Mutating an antibody Fv against an archaeal cofactor biosynthesis domain

The target is an archaeal dinitrogenase iron-molybdenum cofactor biosynthesis domain-containing protein, or possibly one domain of it: MKVAIVHNKENDLSPLDMGEIISIVDTDEKKVSQYENPGFERVPGGKEIAMATILRLKPDALIVKDGMMCPGSYRMSMGRIKFAYLQEEKLDDVLPKLENVGDFLTDDIPVDVYREDD

The starting antibody Fv is: VH: QVQLVQSGAEVKKPGASVKVSCKASGYTFTDYDIHWVRQAPGQGLEWMGRILLDNGDTKYAPRLQDRVTMTRDTSTSTVYMELSSLRSEDTAVYYCARIGYFDDFWKDYWGQGTTVTVSS VL: DVVMTQSPLSLPVTLGQPASISCKSSQSLLYKAGFQFLNWFQQRPGQSPRRLIYEASNRASGVPDRFSGSGSGTDFTLKISRVEAEDVGVYYCMQILQEPYTFGQGTRLEIK

Co-folded model of the target and the binder:
Amino acid sequence: MKVAIVHNKENDLSPLDMGEIISIVDTDEKKVSQYENPGFERVPGGKEIAMATILRLKPDALIVKDGMMCPGSYRMSMGRIKFAYLQEEKLDDVLPKLENVGDFLTDDIPVDVYREDD
Amino acid sequence: QVQLVQSGAEVKKPGASVKVSCKASGYTFTDYDIHWVRQAPGQGLEWMGRILLDNGDTKYAPRLQDRVTMTRDTSTSTVYMELSSLRSEDTAVYYCARIGYFDDFWKDYWGQGTTVTVSS
Amino acid sequence: DVVMTQSPLSLPVTLGQPASISCKSSQSLLYKAGFQFLNWFQQRPGQSPRRLIYEASNRASGVPDRFSGSGSGTDFTLKISRVEAEDVGVYYCMQILQEPYTFGQGTRLEIK
Repeated sequence: MKVAIVHNKENDLSPLDMGEIISIVDTDEKKVSQYENPGFERVPGGKEIAMATILRLKPDALIVKDGMMCPGSYRMSMGRIKFAYLQEEKLDDVLPKLENVGDFLTDDIPVDVYREDD
Repeated sequence: QVQLVQSGAEVKKPGASVKVSCKASGYTFTDYDIHWVRQAPGQGLEWMGRILLDNGDTKYAPRLQDRVTMTRDTSTSTVYMELSSLRSEDTAVYYCARIGYFDDFWKDYWGQGTTVTVSS
Repeated sequence: DVVMTQSPLSLPVTLGQPASISCKSSQSLLYKAGFQFLNWFQQRPGQSPRRLIYEASNRASGVPDRFSGSGSGTDFTLKISRVEAEDVGVYYCMQILQEPYTFGQGTRLEIK
């Protein structure tokens, strides 16, 4: 299974437009491939550019947390990838959980992942 | 059903201001940005600026930056564009638009346009 | 500002024949990871604009497959394989690489 994770150079999980790096973790081959995130700090549309880049890499799933996406990037992903909703903040804390990531994949994520409530 | 409904036509004198409203319905207002585009009679399209509806941040075309103000009212799901110090060349149809960035599910929505006529 | 130049500005076409519209930008619209920040819009007489093509070559939802976009960098083309009466209107290219966003001058398509 290939799992996408967006994070900064300090390995903090980041919103799609605030992480420099897109990591693709192959849980079967136990490999990590890393890519520059062209959505990093682009305004407007950084989250959508990041999502388009993730989709081109064809992962099975994306790790998400509150504030990760926007409505546009969420709509781009619908029906194309699954999600794992996690609260871990560091890449090193996420990686051990990916062995069992298939147990908590979902199509339906909390609205706080892609929309900020006021 | 998504709609953007604009305020009615305006006739103004040079030096006045105009404020055009754009009321959104059929979706969560703050989920999308609004762009303003104008079109002088017989002319092409000109991007005026945009407002990010989640926080109210704006960016304006440099040619208009000293005369244009865009605001939002989240309680009424309405965006406003105000253009001051009007000139005859500001005579145009003014559109608000929810323009998709990058989305094959995304459909653009445009207001019906507001005609602003500036005449002596 | 990125200048967008369209040709021709007026395009009379016989019904059922192909049409081709060129758009050139003053700088490359190619971005990181191969993104191309060019859109095409159609404005029918008396109507608001609508998007036909995004990222140079992708048809927007509900756009007939007789419309196609191509090109990269600074040179882009919109093609209509067989012009229909409903295709009458003005066609604009638009760059969204950087703000201010800019349109081409428009190409008026008419049935001759």

Antibody residues are marked HC (heavy chain) or LC (light chain), and unmarked residues belong to the target. Numbering runs sequentially along each chain. Nothing here is measured: all structures and effects on binding are computed predictions.

The site combines a hydrophobic helical surface (Ile49, Ala52, Met76), a loop carrying Pro38 and Arg42, and further charged residues. In the starting model, HC Phe102, LC Phe35 and LC Phe37 cover the hydrophobic part, while LC Tyr31 lies against the loop. Salt bridges join LC Lys32 to Glu36, LC Glu55 to Arg56 and HC Asp31 to Arg115. Each mutant is compared with the parent, meaning the best design so far.

1. Q: What happens on changing LC Lys32 to Asn? A: The mutant comes out far behind in the prediction. In CDR-L1, the lysine pairs with Glu36 and rests on Pro38, whereas the mutant cannot be placed reliably on the target. A shorter, neutral side chain cannot keep that salt bridge, which may be the cost.

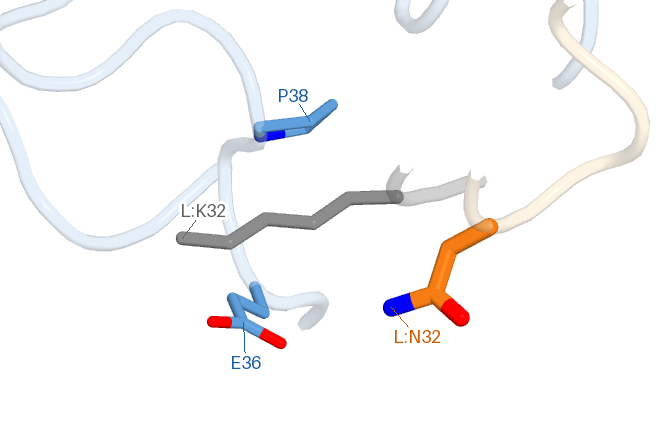
LC Lys32 to Asn is overlaid on the parent's pose, with the old side chain gray, the new one orange, and target Glu36 and Pro38 blue. Dashes in these pictures mark polar contacts in a single prediction; some don't hold up in repeat predictions, and the text doesn't count them.

2. Q: How do LC Ala33 to Ile and LC Leu97 to Ile fare together? A: They come out behind. LC Ile33 still meets Pro38 and adds Thr53, but the backbone hydrogen bond to Arg56 is gone. LC Ile97, in CDR-L3, preserves the backbone bond to Arg42. Neither mutation can be blamed alone.

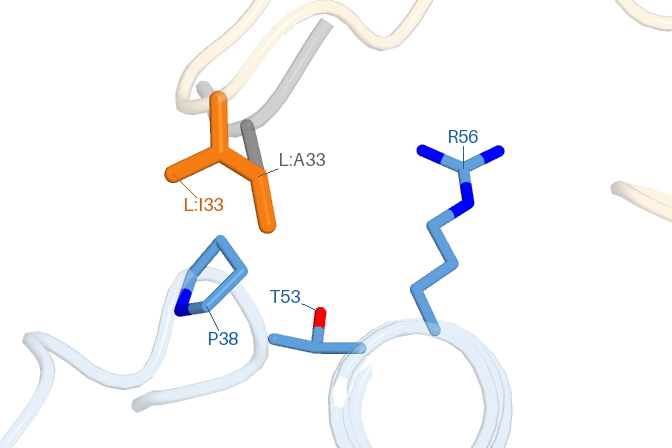
LC Ala33 to Ile is shown with Pro38, Thr53 and Arg56.

3. Q: What about HC Asp31 to Ile with HC Phe102 to Asn? A: The prediction puts this pair far behind. The parent's CDR-H1 aspartate contacts Pro71 and Arg115, and its CDR-H3 phenylalanine covers Ala52 and Met76. No dependable binding geometry emerges for the mutant, plausibly because a charge pair and a hydrophobic contact are removed together.

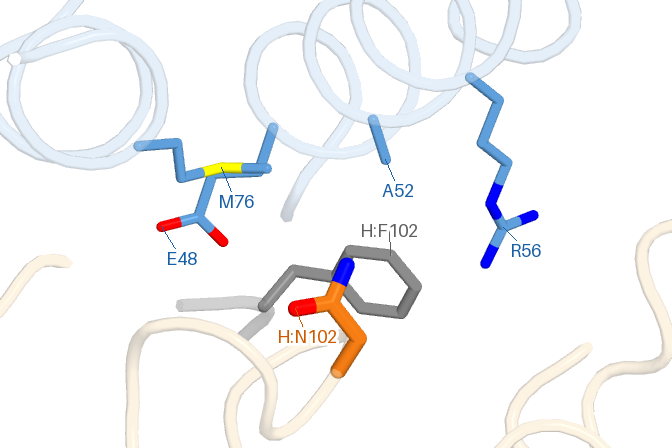
HC Phe102 to Asn appears with Glu48, Ala52, Arg56 and Met76.

4. Q: What follows from HC Asp31 to Glu plus LC Phe37 to Tyr? A: This mutant falls far behind, and its placement is uncertain. The acid that paired with Arg115 grows longer, and the ring against Arg42 and Ile49 gains a hydroxyl. Both changes are conservative, but either might upset a close fit.

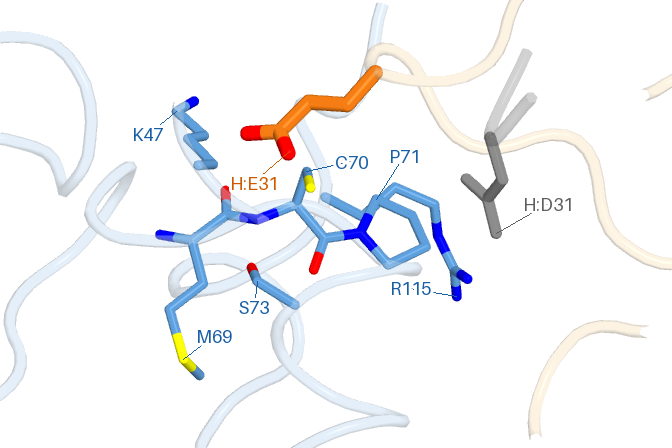
HC Asp31 to Glu is overlaid on the parent's pose near Pro71, Ser73 and Arg115.

5. Q: Where do HC Asp104 to Glu and LC Ala33 to Met leave the design? A: It comes out ahead in the prediction and becomes the parent. LC Met33 gives up the backbone bond to Arg56 but spans Tyr35, Pro38 and Thr53. Neither acid at HC position 104 holds a lasting contact. Elsewhere, HC Tyr101 gains a hydrogen bond to the Pro44 backbone, and HC Phe105 reaches Leu55 and Met76. Flexible methionine may fit better than branched isoleucine, although the paired mutations prevent assigning credit.

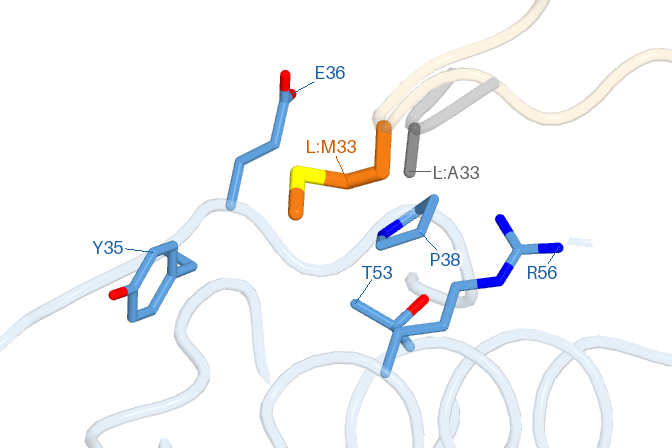
LC Ala33 to Met is drawn among Tyr35, Glu36, Pro38, Thr53 and Arg56.

6. Q: What does LC Phe37 to Asp do? A: It leaves the mutant far behind. This CDR-L1 position trades packing against Arg42 and Ile49 for a salt bridge with Arg42. The antibody shifts, losing hydrogen bonds from HC Tyr32 to Arg75 and from the LC Leu97 backbone to Arg42. A charge pair apparently cannot replace the ring.

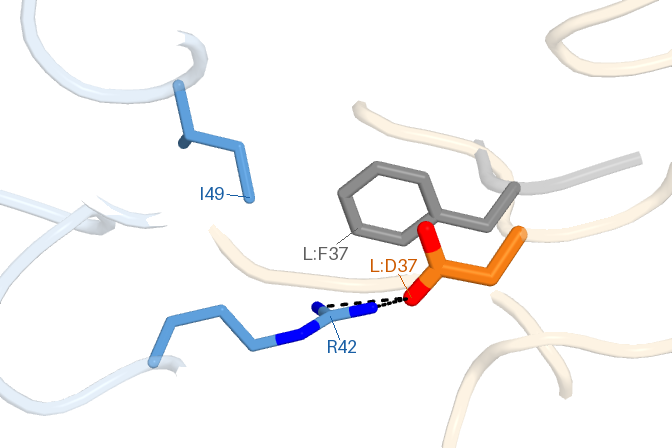
LC Phe37 to Asp is shown beside Arg42 and Ile49.

7. Q: How does HC Tyr101 to Phe compare? A: It comes out about level, and the parent stays. The CDR-H3 ring still lies on Pro44 and Gly45 but no longer bonds to the Pro44 backbone, suggesting that the hydroxyl adds little in this parent.

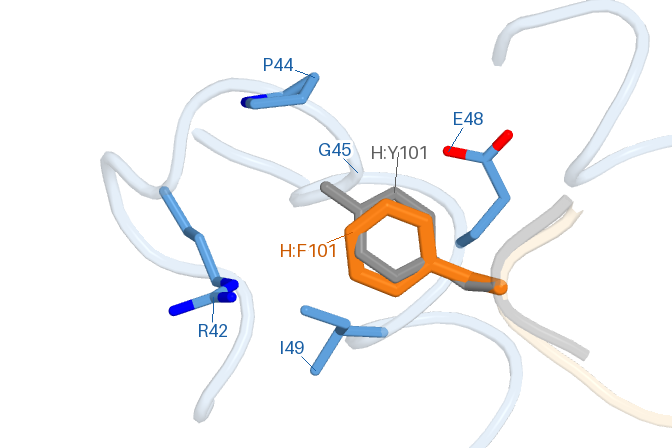
HC Tyr101 to Phe appears with Arg42, Pro44, Gly45, Glu48 and Ile49.

8. Q: And LC Gln98 to Gly? A: The prediction is essentially unchanged, and the mutation is not kept. The CDR-L3 glutamine only grazes Arg42 and glycine makes no persistent contact, so there is probably little to lose.

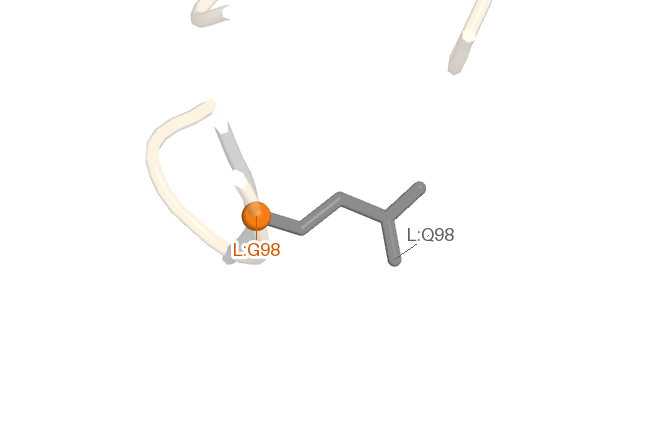
LC Gln98 to Gly is shown with no target residue near enough to draw.

9. Q: What comes of HC Asp31 to Lys with HC Phe105 to Leu? A: The pair lands far behind. HC Asp31 pairs with Arg75 and Arg115 in this parent, while the lysine turns to Glu116 and Asp118. The leucine touches Arg75 in place of the ring's Leu55, Met76 and Arg80. HC Tyr32 and LC Tyr31 also lose their hydrogen bonds. New contacts, including some at Val43 and Pro44, seem not to repay these losses.

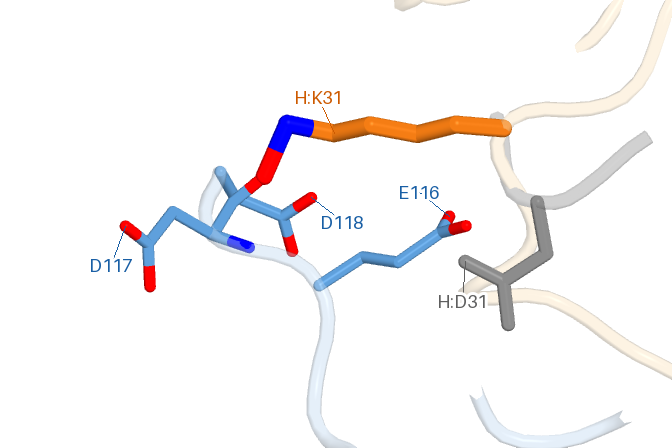
HC Asp31 to Lys is shown near Glu116, Asp117 and Asp118, with the parent overlaid on the mutant's pose.

10. Q: What is the effect of LC Leu97 to Asp? A: The mutant comes out ahead and is the new parent. The backbone bond to Arg42 persists, and HC Tyr101 now also leans on that arginine. An acid may suit the nearby positive charge, but no salt bridge to it appears in this model, so the contacts explain the gain only partly.

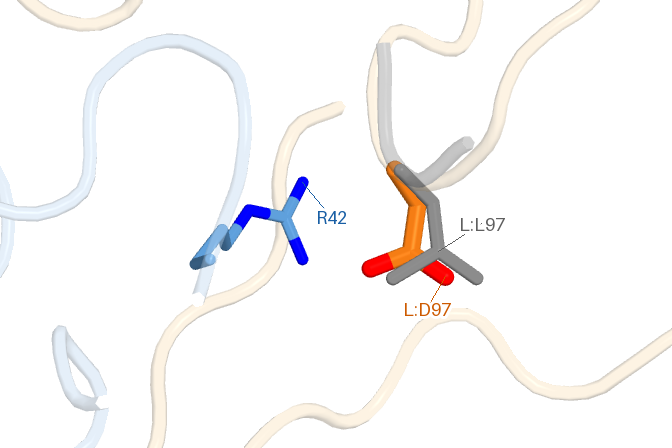
LC Leu97 to Asp is drawn beside Arg42.

11. Q: How does LC Tyr31 to Leu fare? A: It comes out behind in the prediction. Tyrosine bonds to the Pro38 backbone and lies against Pro38 and Arg42, whereas leucine merely brushes Arg42. HC Tyr101 loses its hold on that arginine, although LC Asp97 gains a salt bridge to it. The loop seems to favor tyrosine's reach and hydroxyl.

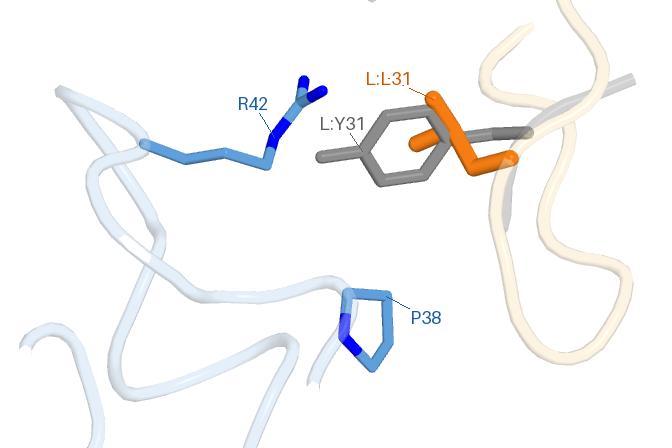
LC Tyr31 to Leu appears with Pro38 and Arg42.

12. Q: What about LC Lys32 to Pro with LC Gln98 to Glu? A: Together they fall far behind. Proline touches Glu36 and Pro38 but cannot form the salt bridge, and neighboring LC Tyr31 loses its Pro38 hydrogen bond and Arg42 packing. LC position 98 has no stable contact before or after, making proline the likelier cause.

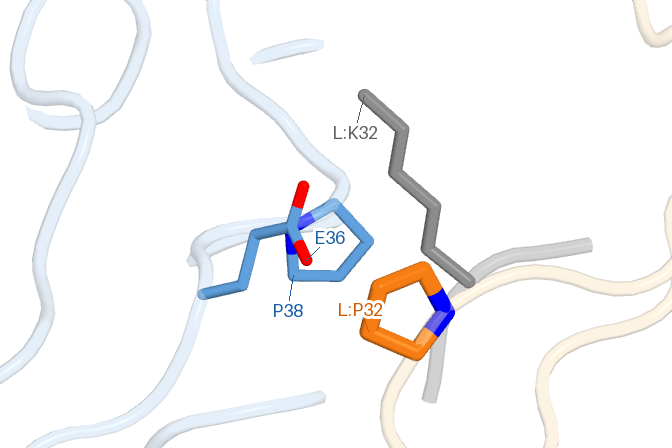
LC Lys32 to Pro is shown with Glu36 and Pro38.

13. Q: Where do HC Phe105 to Tyr and LC Gly34 to Glu place the mutant? A: Far behind the parent. Either ring contacts Met76 and Arg80. The glutamate skims Pro38, Thr53 and Arg56, where glycine had no lasting contact, while packing is lost between LC Lys32 and Glu36, LC Met33 and Tyr35, and HC Tyr101 and Ile49. CDR-L1 may need glycine's flexibility, though the added hydroxyl could also matter.

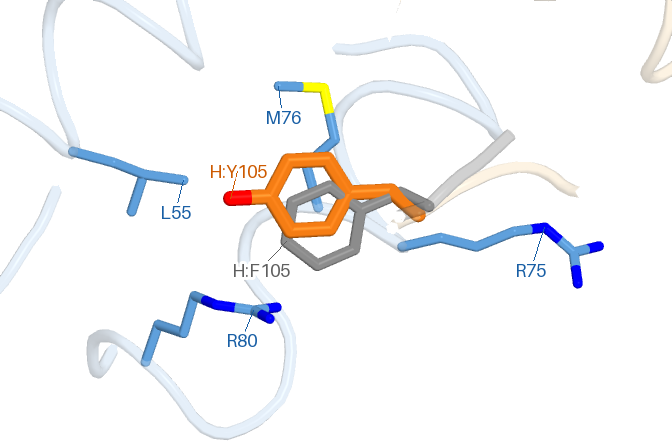
HC Phe105 to Tyr is drawn with Leu55, Arg75, Met76 and Arg80.

14. Q: What happens with HC Ile34 to Met and LC Lys32 to Pro? A: The prediction places them far behind. HC position 34 does not engage the target in either form. Proline retains Pro38 but loses Glu36, and LC Met33 slips off Tyr35, so the visible losses lie in CDR-L1.

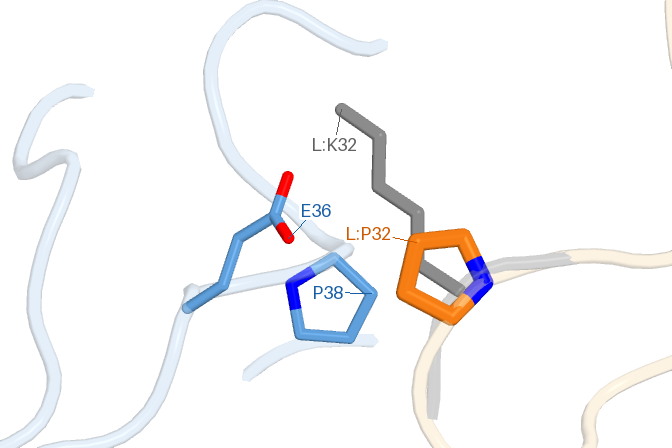
LC Lys32 to Pro appears beside Glu36 and Pro38.

15. Q: How about HC Leu53 to Pro with LC Lys32 to Pro? A: This mutant trails far behind and has no trustworthy modelled placement. The lysine that paired with Glu36 is gone. The CDR-H2 leucine has no regular target contact, though proline there might alter the loop's shape.

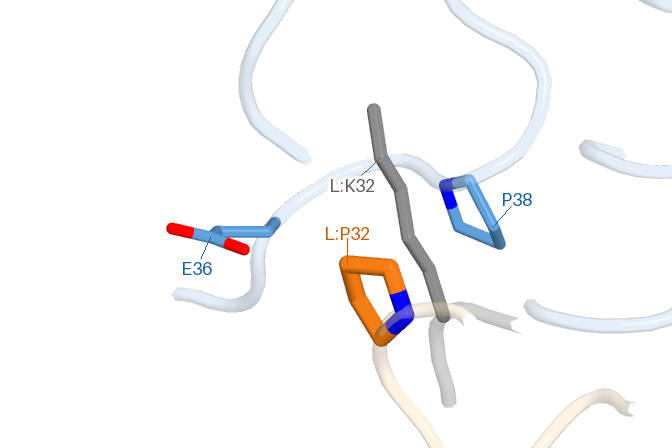
Glu36 and Pro38 are drawn with LC Lys32 to Pro.

16. Q: What results from HC Tyr32 to His plus LC Lys32 to Pro? A: The pair comes out far behind. Histidine keeps neither the tyrosine's hydrogen bond nor its packing with Arg75, and HC Phe102 leaves Met76. Proline stays against Glu36 and Pro38 without the salt bridge, so both chains give up contacts.

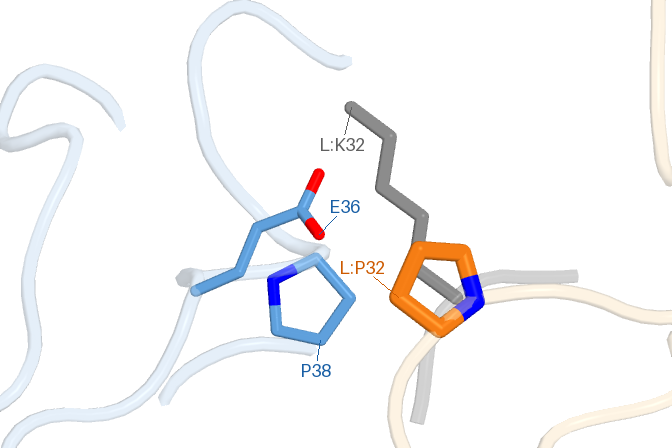
The close-up shows LC Lys32 to Pro near Glu36 and Pro38.

17. Q: What does LC Lys32 to Pro do alone? A: It comes out far behind in the prediction. Packing against Glu36 and Pro38 survives, but the salt bridge and the LC Tyr31 bond to Pro38 do not. New bonds from LC Tyr31 and LC Asp97 to Arg42 apparently fail to compensate. This mutation could therefore account for the setbacks of the pairs containing it. Since asparagine also falls far behind, lost charge is the simplest shared explanation.

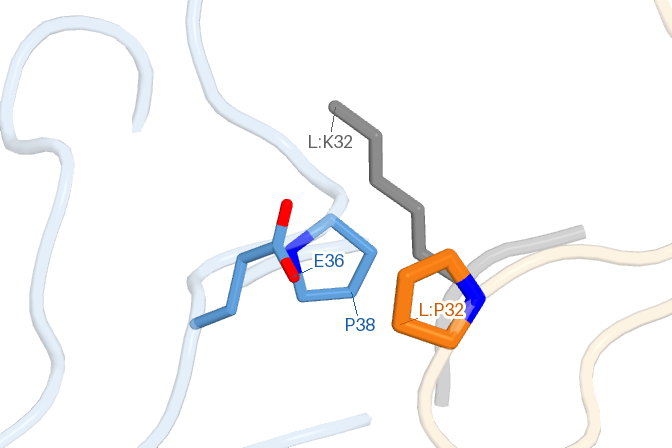
LC Lys32 to Pro is pictured with Glu36 and Pro38.

The best design is mutant 10, which carries HC Asp104 to Glu, LC Ala33 to Met and LC Leu97 to Asp. It comes out far ahead of the start in the prediction, with a confidently modelled interface.

Its sequence is: VH: QVQLVQSGAEVKKPGASVKVSCKASGYTFTDYDIHWVRQAPGQGLEWMGRILLDNGDTKYAPRLQDRVTMTRDTSTSTVYMELSSLRSEDTAVYYCARIGYFDEFWKDYWGQGTTVTVSS VL: DVVMTQSPLSLPVTLGQPASISCKSSQSLLYKMGFQFLNWFQQRPGQSPRRLIYEASNRASGVPDRFSGSGSGTDFTLKISRVEAEDVGVYYCMQIDQEPYTFGQGTRLEIK

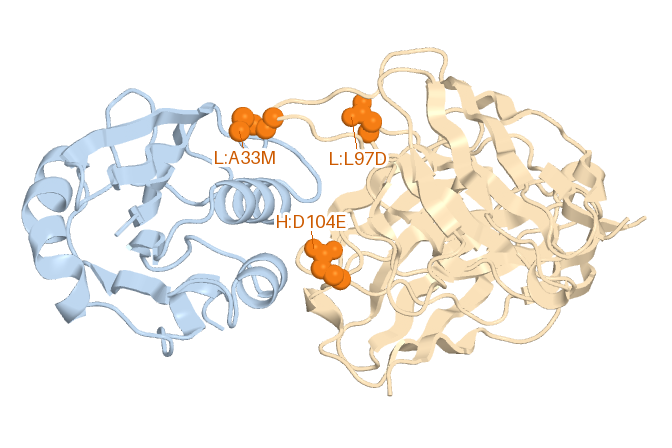
The final complex shows the target in pale blue and the antibody in pale orange, with side chains that differ from the start as orange spheres.

What does this target want from a binder? The predictions favor a positive LC Lys32 facing Glu36, a hydrogen-bonding aromatic LC Tyr31 at Pro38, and a nonpolar LC Phe37 over Arg42 and Ile49. Single mutants support each of these, as well as an acid at LC position 97 near Arg42. A long, flexible LC Met33 is favored together with HC Glu104. LC Phe35 and LC Glu55 contact Arg56 but remain untested.

On the heavy chain, paired mutations suggest keeping HC Asp31 at Arg115, HC Tyr32 at Arg75, and the rings of HC Phe102 and HC Phe105 around Met76. The HC Tyr101 hydroxyl and the LC Gln98 side chain appear dispensable where tested. The predictions argue against asparagine or proline at LC position 32, possibly against replacing LC Gly34, and against trading established aromatic packing for a new salt bridge.